Researcher: The target is a conjugal transfer protein, and the binder is a 93-residue minibinder.

Target sequence: MEKLQNRGECGKLIVKDGWLKCPSCRKRLLRVERDTAAHNLIVYCRNCKRSVTVDIDRGQCFESQSPT

Starting binder: PPPYEILDEKEVEILGYKVKLTVVLEDLKRPSAYLAFIIQLDEDILLNAYARIYEDGINVIIQVPEEVAKNKKLREKALKEAIEYIEDFLKNQ

Predicted complex (target, then binder):
């Protein structure tokens, strides 16, 4: 059986209980609220030693499409 | 006065960068920095921090809730943890 709903994963990052989660290790990366807005914010994960560049719109987080 | 007040300031040198750290009350609406990270004070207290990196300097803003703002020991720990995070970030560039 095919899971069609999983196709909604394009660039969307996990936000749980007001926390942006690292896509690799699931540790909390940044606290956000419903009215948080940001563009091209680099968020560093110390556990993974990697950064993800994010856009935040009303507390929802997406991976930015900006060139590196 | 601005909507936030400066609770602490500290200047240190990390890997050749002059780093100015400022502790302020939390404001989650519009982060105005290039880099964001969290600082863990204990299992239940995590703080947003933000940095702007210039040619030879780094400005770091550590945002704290009121419970941390009232506690000098927690603010001092937040500064120490932020220094470690910036050093780790710079080493892994």

What is the site like?

Modeller: It consists of strands and neighbouring loops. Binder Tyr34 and Ala36 pair backbones with target Ile42, binder strand side chains meet target Trp19, Leu29, Leu30 and Leu41, and the binder's second helix faces target Tyr44, Arg46 and Lys49. All structures and binding effects here are computed, not measured.

Researcher: What does L28W do?

Modeller: Binder Leu28, in a loop, has no stable target contact. The substitution is predicted to be neutral, and tryptophan finds no partner either.

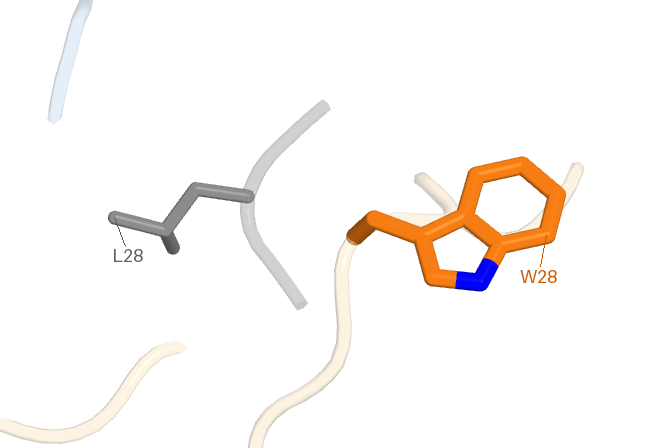
L28W, with the old binder overlaid on the new pose; close-ups show old side chains gray, new ones orange and any nearby target residues blue. In every panel, a dashed line is a polar contact in that particular model; a bond that most other predictions lack is treated as absent in the text.

Researcher: And E26Q?

Modeller: Binder loop residue Glu26 grazes target Arg31. Computed binding is essentially unchanged. Glutamine makes no lasting contact, so that light touch probably matters little.

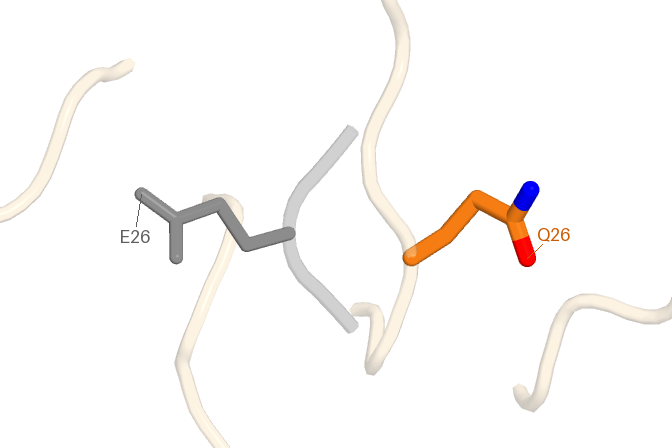
E26Q, with the old binder overlaid on the new pose.

Researcher: What about Y85N, in the second helix?

Modeller: Binder Tyr85 rests against target Arg46. Computed binding goes up sharply, making this mutant the current lead. Asparagine only brushes that arginine, so removing the bulky ring may let the binder settle better.

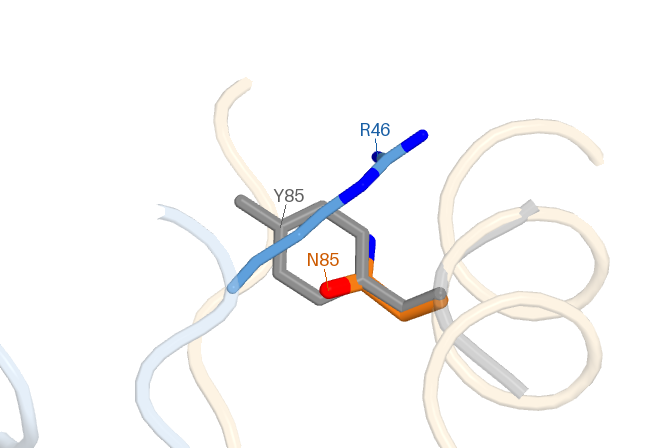
Y85N beside target Arg46.

Researcher: How does A36Y+D88R fare?

Modeller: Binder Ala36, in the third strand, touches target Leu41 and pairs backbones with Ile42 and Tyr44. Binder Asp88 hydrogen-bonds to target Tyr44 and forms a salt bridge with Lys49. The mutant scores far below the current lead and has no reliable pose. Tyrosine may crowd the strand pairing and arginine may repel the target's positive charges, but their effects are not separated.

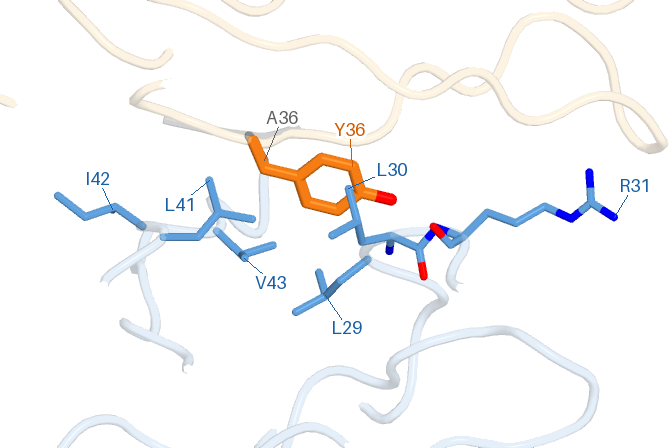
A36Y overlaid on the earlier pose, near target Leu30, Leu41 and Ile42.

Researcher: What happens with R30H?

Modeller: Binder Arg30, in the loop, lightly touches target Ala37. The change is predicted to be neutral. Histidine lies against target Thr36 and Ala37, but binder Leu28 loses contacts it has in the current lead, possibly an even trade.

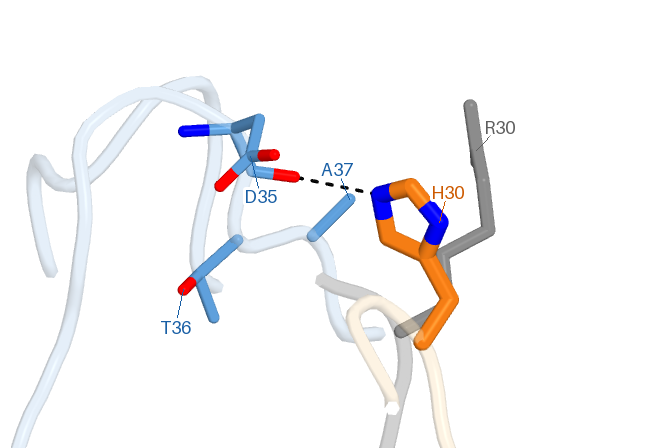
R30H with target Asp35, Thr36 and Ala37.

Researcher: And D88W?

Modeller: Binder Asp88 sits against target Arg46 while bonding to Tyr44 and Lys49. The substitution is predicted to weaken binding greatly. Tryptophan touches the same residues without the hydrogen bond or salt bridge, and binder Asn92 loses target Lys49. Bulk apparently cannot replace an acid on this basic patch.

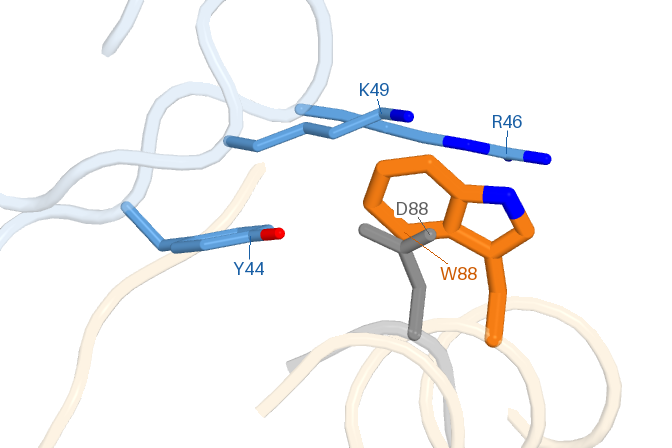
D88W with target Tyr44, Arg46 and Lys49.

Researcher: What does L28D+A36F do?

Modeller: In the current lead, binder Leu28 touches target Arg31 and Glu33 and has a backbone hydrogen bond to Thr36; binder Ala36 meets target Leu41. Computed binding goes down steeply. Aspartate loses the loop contacts, while phenylalanine keeps the strand pairing and adds target Leu30. Binder Lys29 and Ile38 also lose contacts. Either a displaced loop or a crowded strand could be responsible.

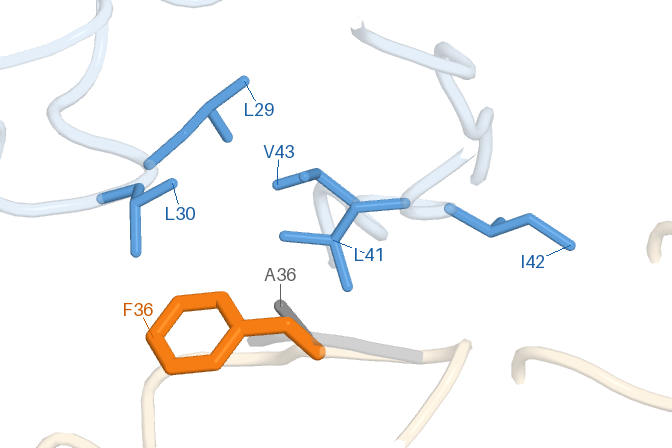
A36F among target Leu29, Leu30, Leu41, Ile42 and Val43.

Researcher: How about S32N?

Modeller: Binder Ser32 is a loop residue with no regular partner. Computed binding stays level, and asparagine likewise stays clear of the target.

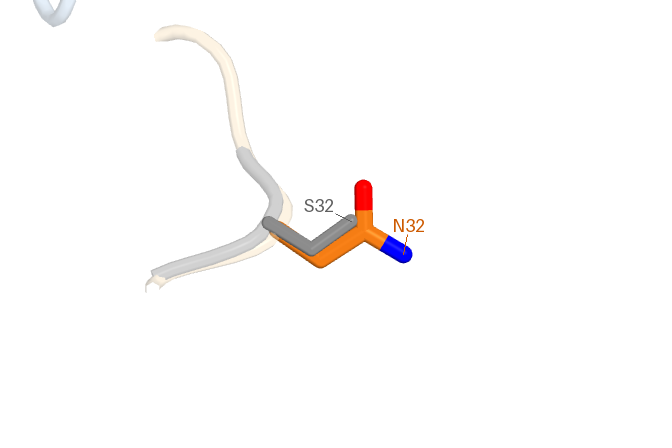
S32N, with no target residue close enough to draw.

Researcher: And L28D+F89I?

Modeller: Binder Leu28 lies against target Arg31 and Glu33, and binder Phe89, in the second helix, against target Tyr44. The pair is predicted to diminish binding. Isoleucine keeps that contact, but aspartate disengages and binder Lys29 loses its backbone bond to target Ala37. Repulsion from target Glu33 is plausible, though losing the aromatic ring may also matter.

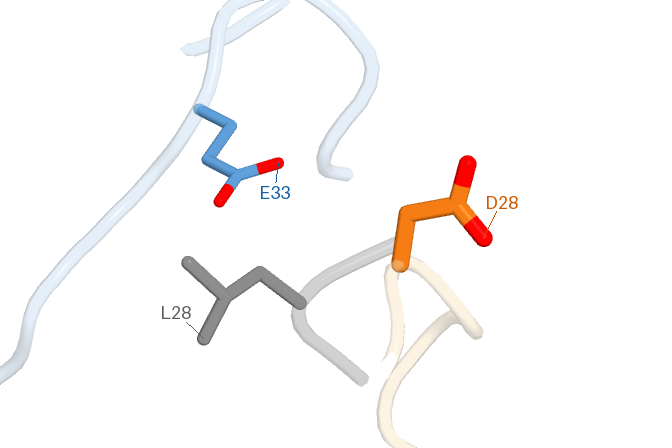
L28D near target Glu33, with the old binder overlaid on the new pose.

Researcher: What about L28T+L46D?

Modeller: Binder Leu28 has those same contacts, and binder Leu46, in the fourth strand, meets target Trp19 and Arg28. This mutant scores alongside the current lead. Threonine merely grazes target Asp35, while aspartate keeps target Trp19 and forms a salt bridge with Arg28. The new charge pairing may offset lost loop contacts.

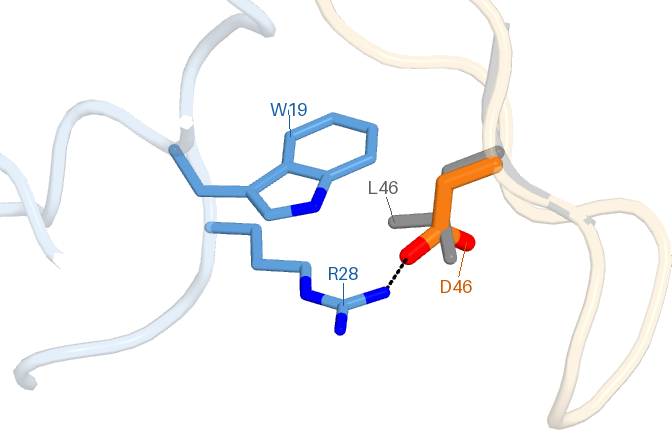
L46D with target Trp19 and Arg28.

Researcher: What comes of Y34I+A36K?

Modeller: Binder Tyr34 and Ala36 both bond to the backbone of target Ile42. The combination is predicted to be strongly deleterious, and no dependable pose emerges. A long, charged lysine probably suits the hydrophobic surface around target Leu41 poorly, but Y34I could contribute.

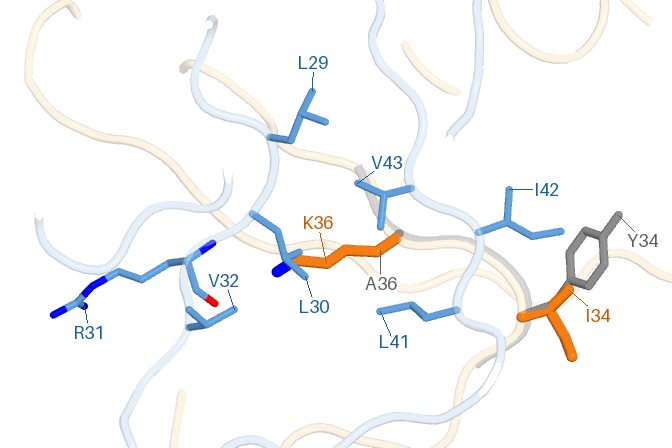
Y34I+A36K overlaid on the earlier pose, near target Leu30, Leu41 and Ile42.

Researcher: And A33W+L35I+N85W?

Modeller: Binder Ala33 in the loop brushes target Leu41, binder Leu35 in the third strand rests on target Ile42, and binder Asn85 grazes target Arg46. Computed binding goes down a long way. Positions 33 and 35 keep similar contacts, while binder Trp85 presses against target Tyr44 and Arg46, and binder Asp88 loses its hydrogen bond to that tyrosine. Bulk at 85 is a likely cause, though not isolated here.

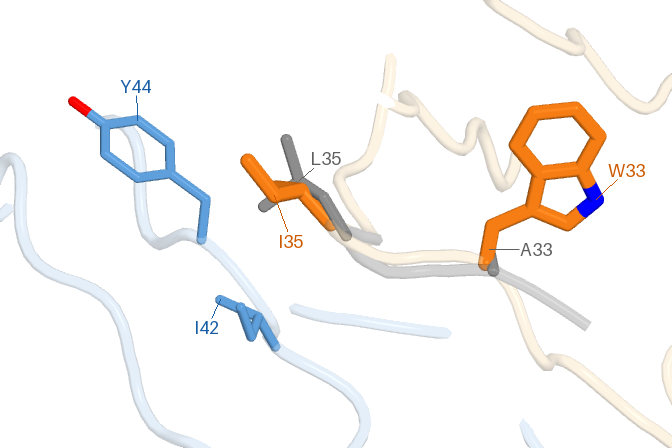
A33W+L35I with target Ile42 and Tyr44.

Researcher: How does E26Y+P31Y compare?

Modeller: In the current lead's loop, Glu26 forms a salt bridge with target Arg31, and Pro31 touches target Ala38 and Leu41. The pair is predicted to be neutral. Binder Tyr31 gains backbone bonds to target Ala37 and His39, but binder Tyr26 and Leu28 disengage, so gains and losses may cancel.

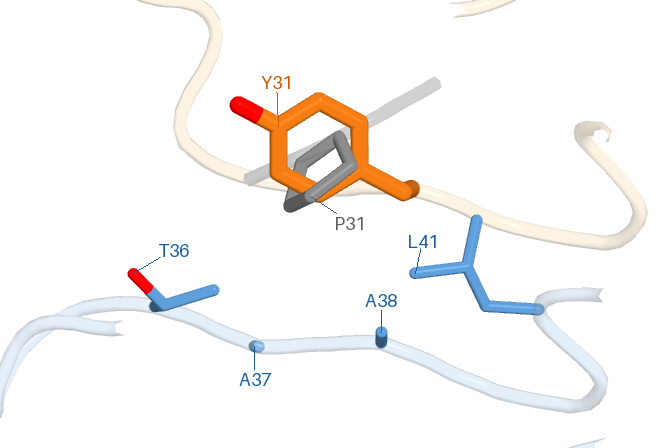
P31Y with target Thr36, Ala37, Ala38 and Leu41.

Researcher: What about S32N+I38V+L41V?

Modeller: Binder Ile38, in the third strand, meets target Trp19, Leu29 and Leu30; binder Ser32 and Leu41 have no stable contacts. The set is predicted to boost binding and becomes the current lead. Binder Val38 keeps target Trp19 and Leu29, the other substituted residues stay free, and binder Glu81 and Glu84 gain salt bridges to target Arg46. Those bridges also appear in lower-scoring mutants, so the contacts do not fully explain the gain.

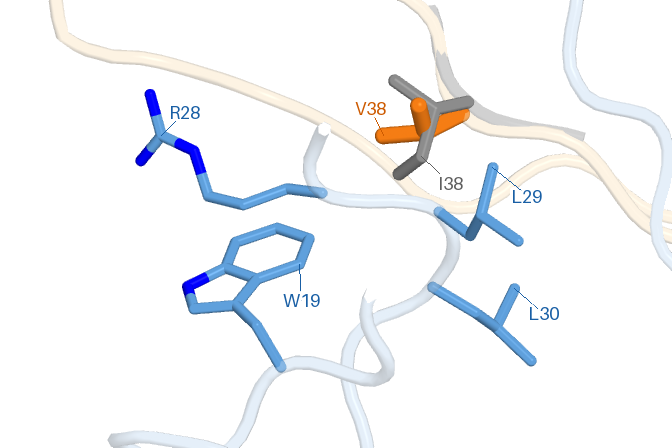
I38V with target Trp19, Arg28, Leu29 and Leu30.

Researcher: And L28I+A33M+Y50F?

Modeller: Binder Leu28 contacts target Arg31, Glu33 and Thr36, binder Ala33 skims target Leu41, and binder Tyr50, in the fourth strand, meets target Leu30. Computed binding hardly moves. Methionine and phenylalanine keep their predecessors' contacts while isoleucine lets go, suggesting that the contacts at 28 are dispensable.

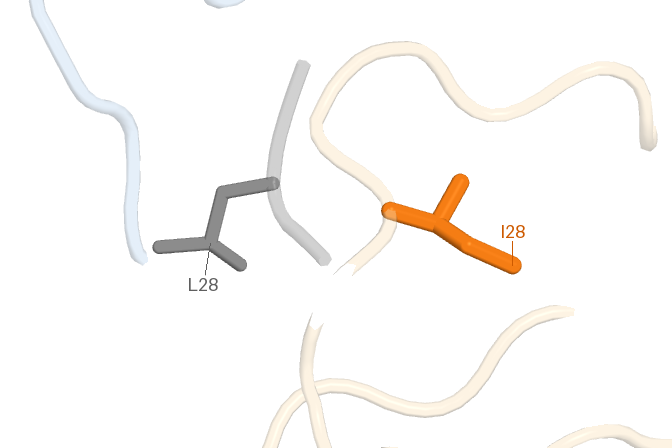
L28I, with the old binder overlaid on the new pose.

Researcher: What does V23I+E67K do?

Modeller: Binder Val23, in the second strand, and Glu67, in the first helix, lie outside the interface. The mutant scores level with the current lead, probably because neither replacement reaches the target.

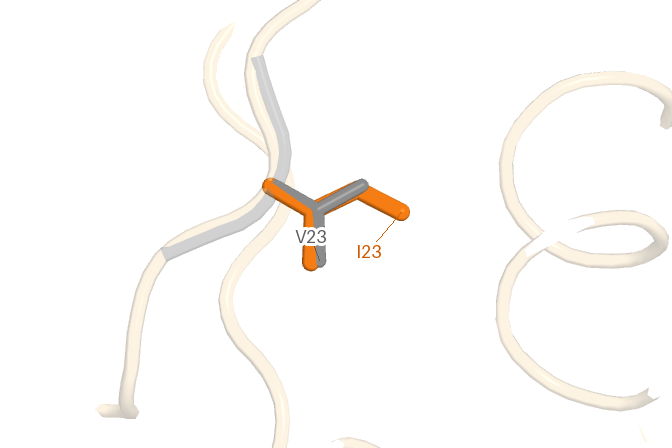
V23I, with no target residue close enough to draw.

Researcher: What about R30H on this lead?

Modeller: Binder Arg30 still grazes target Ala37. The substitution is predicted to be neutral. Histidine only skims target Asp35 and Ala37, apparently too lightly to matter.

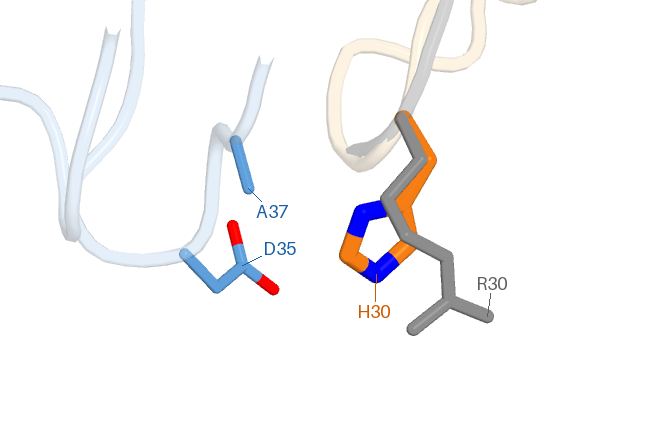
R30H near target Asp35 and Ala37.

Researcher: And R30H+A33N?

Modeller: Binder Arg30 and Ala33 lightly touch target Ala37 and Leu41, respectively. Together the substitutions are predicted to strengthen binding, and this mutant becomes the current lead. Histidine nestles against target Val32, Ala38, Leu41 and Ile56 and hydrogen-bonds to Thr36. Asparagine pairs backbones with target His39 and Asn40 and bonds further to Asn40, while binder Asn32 now engages target His39. Since R30H alone is neutral, A33N seems to make the difference, perhaps by anchoring the loop so that histidine can fit.

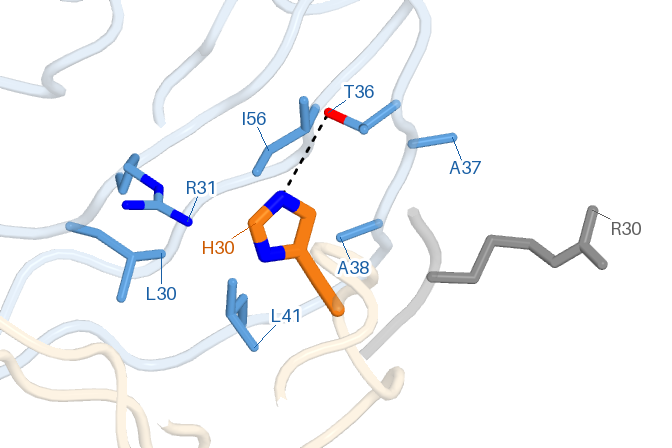
R30H among target Thr36, Ala38, Leu41 and Ile56.

Researcher: How does N32W+N85Y fare?

Modeller: Binder Asn32 touches target His39 and hydrogen-bonds to its backbone; binder Asn85 brushes target Tyr44 and Arg46. The mutant scores far below the current lead. Tryptophan keeps the touch but loses the bond, and binder His30 slips off target Val32 and Ala38. Tyrosine meets its neighbours more closely and bonds to the backbone of target Tyr44. A disturbed loop, renewed bulk at 85, or both may explain the drop.

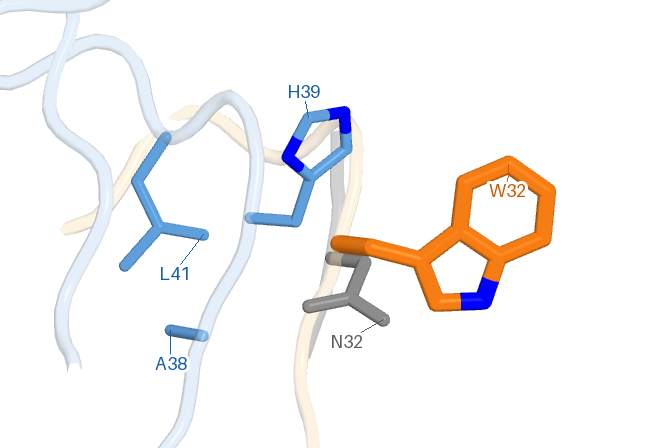
N32W with target Ala38, His39 and Leu41.

Researcher: Which design is best overall?

Modeller: The one carrying R30H+S32N+A33N+I38V+L41V+Y85N. It scores far above the start, and its interface is predicted with confidence.

Final binder: PPPYEILDEKEVEILGYKVKLTVVLEDLKHPNNYLAFVIQVDEDILLNAYARIYEDGINVIIQVPEEVAKNKKLREKALKEAIENIEDFLKNQ

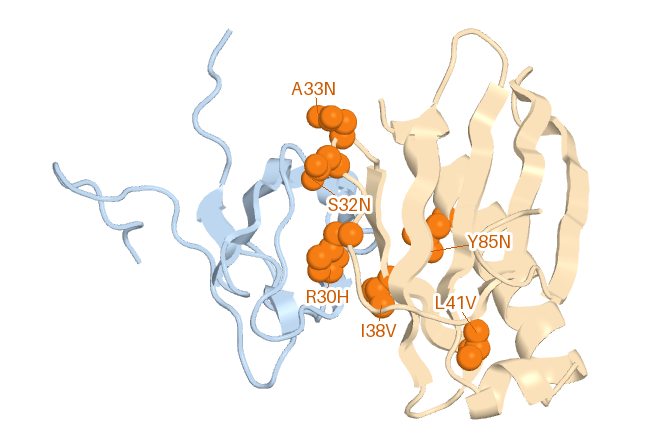
The final complex, with the target pale blue, the binder pale orange and side chains that differ from the start as orange spheres.

Researcher: What does this target want from a binder?

Modeller: The predictions favor backbone pairing from binder positions 34 and 36 to the target strand bearing Ile42 and Tyr44, with a small alanine at 36. Every larger residue there scores far lower, though always alongside another substitution. Nearby, they favor hydrophobic binder Leu35 and Val38 against target Ile42, Trp19 and Leu29.

In the binder's helix, they favor acidic Asp88 facing target Tyr44 and Lys49, with Phe89 beside it, glutamates at 81 and 84 facing target Arg46, and a compact, polar asparagine at 85. In the binder's loop, they favor His30 together with Asn32 and Asn33, hydrogen-bonding to target Thr36, His39 and Asn40.

They disfavor aromatic bulk at binder position 85 and loss of the acid at 88, and, less certainly, aspartate at 28 and tryptophan at 32.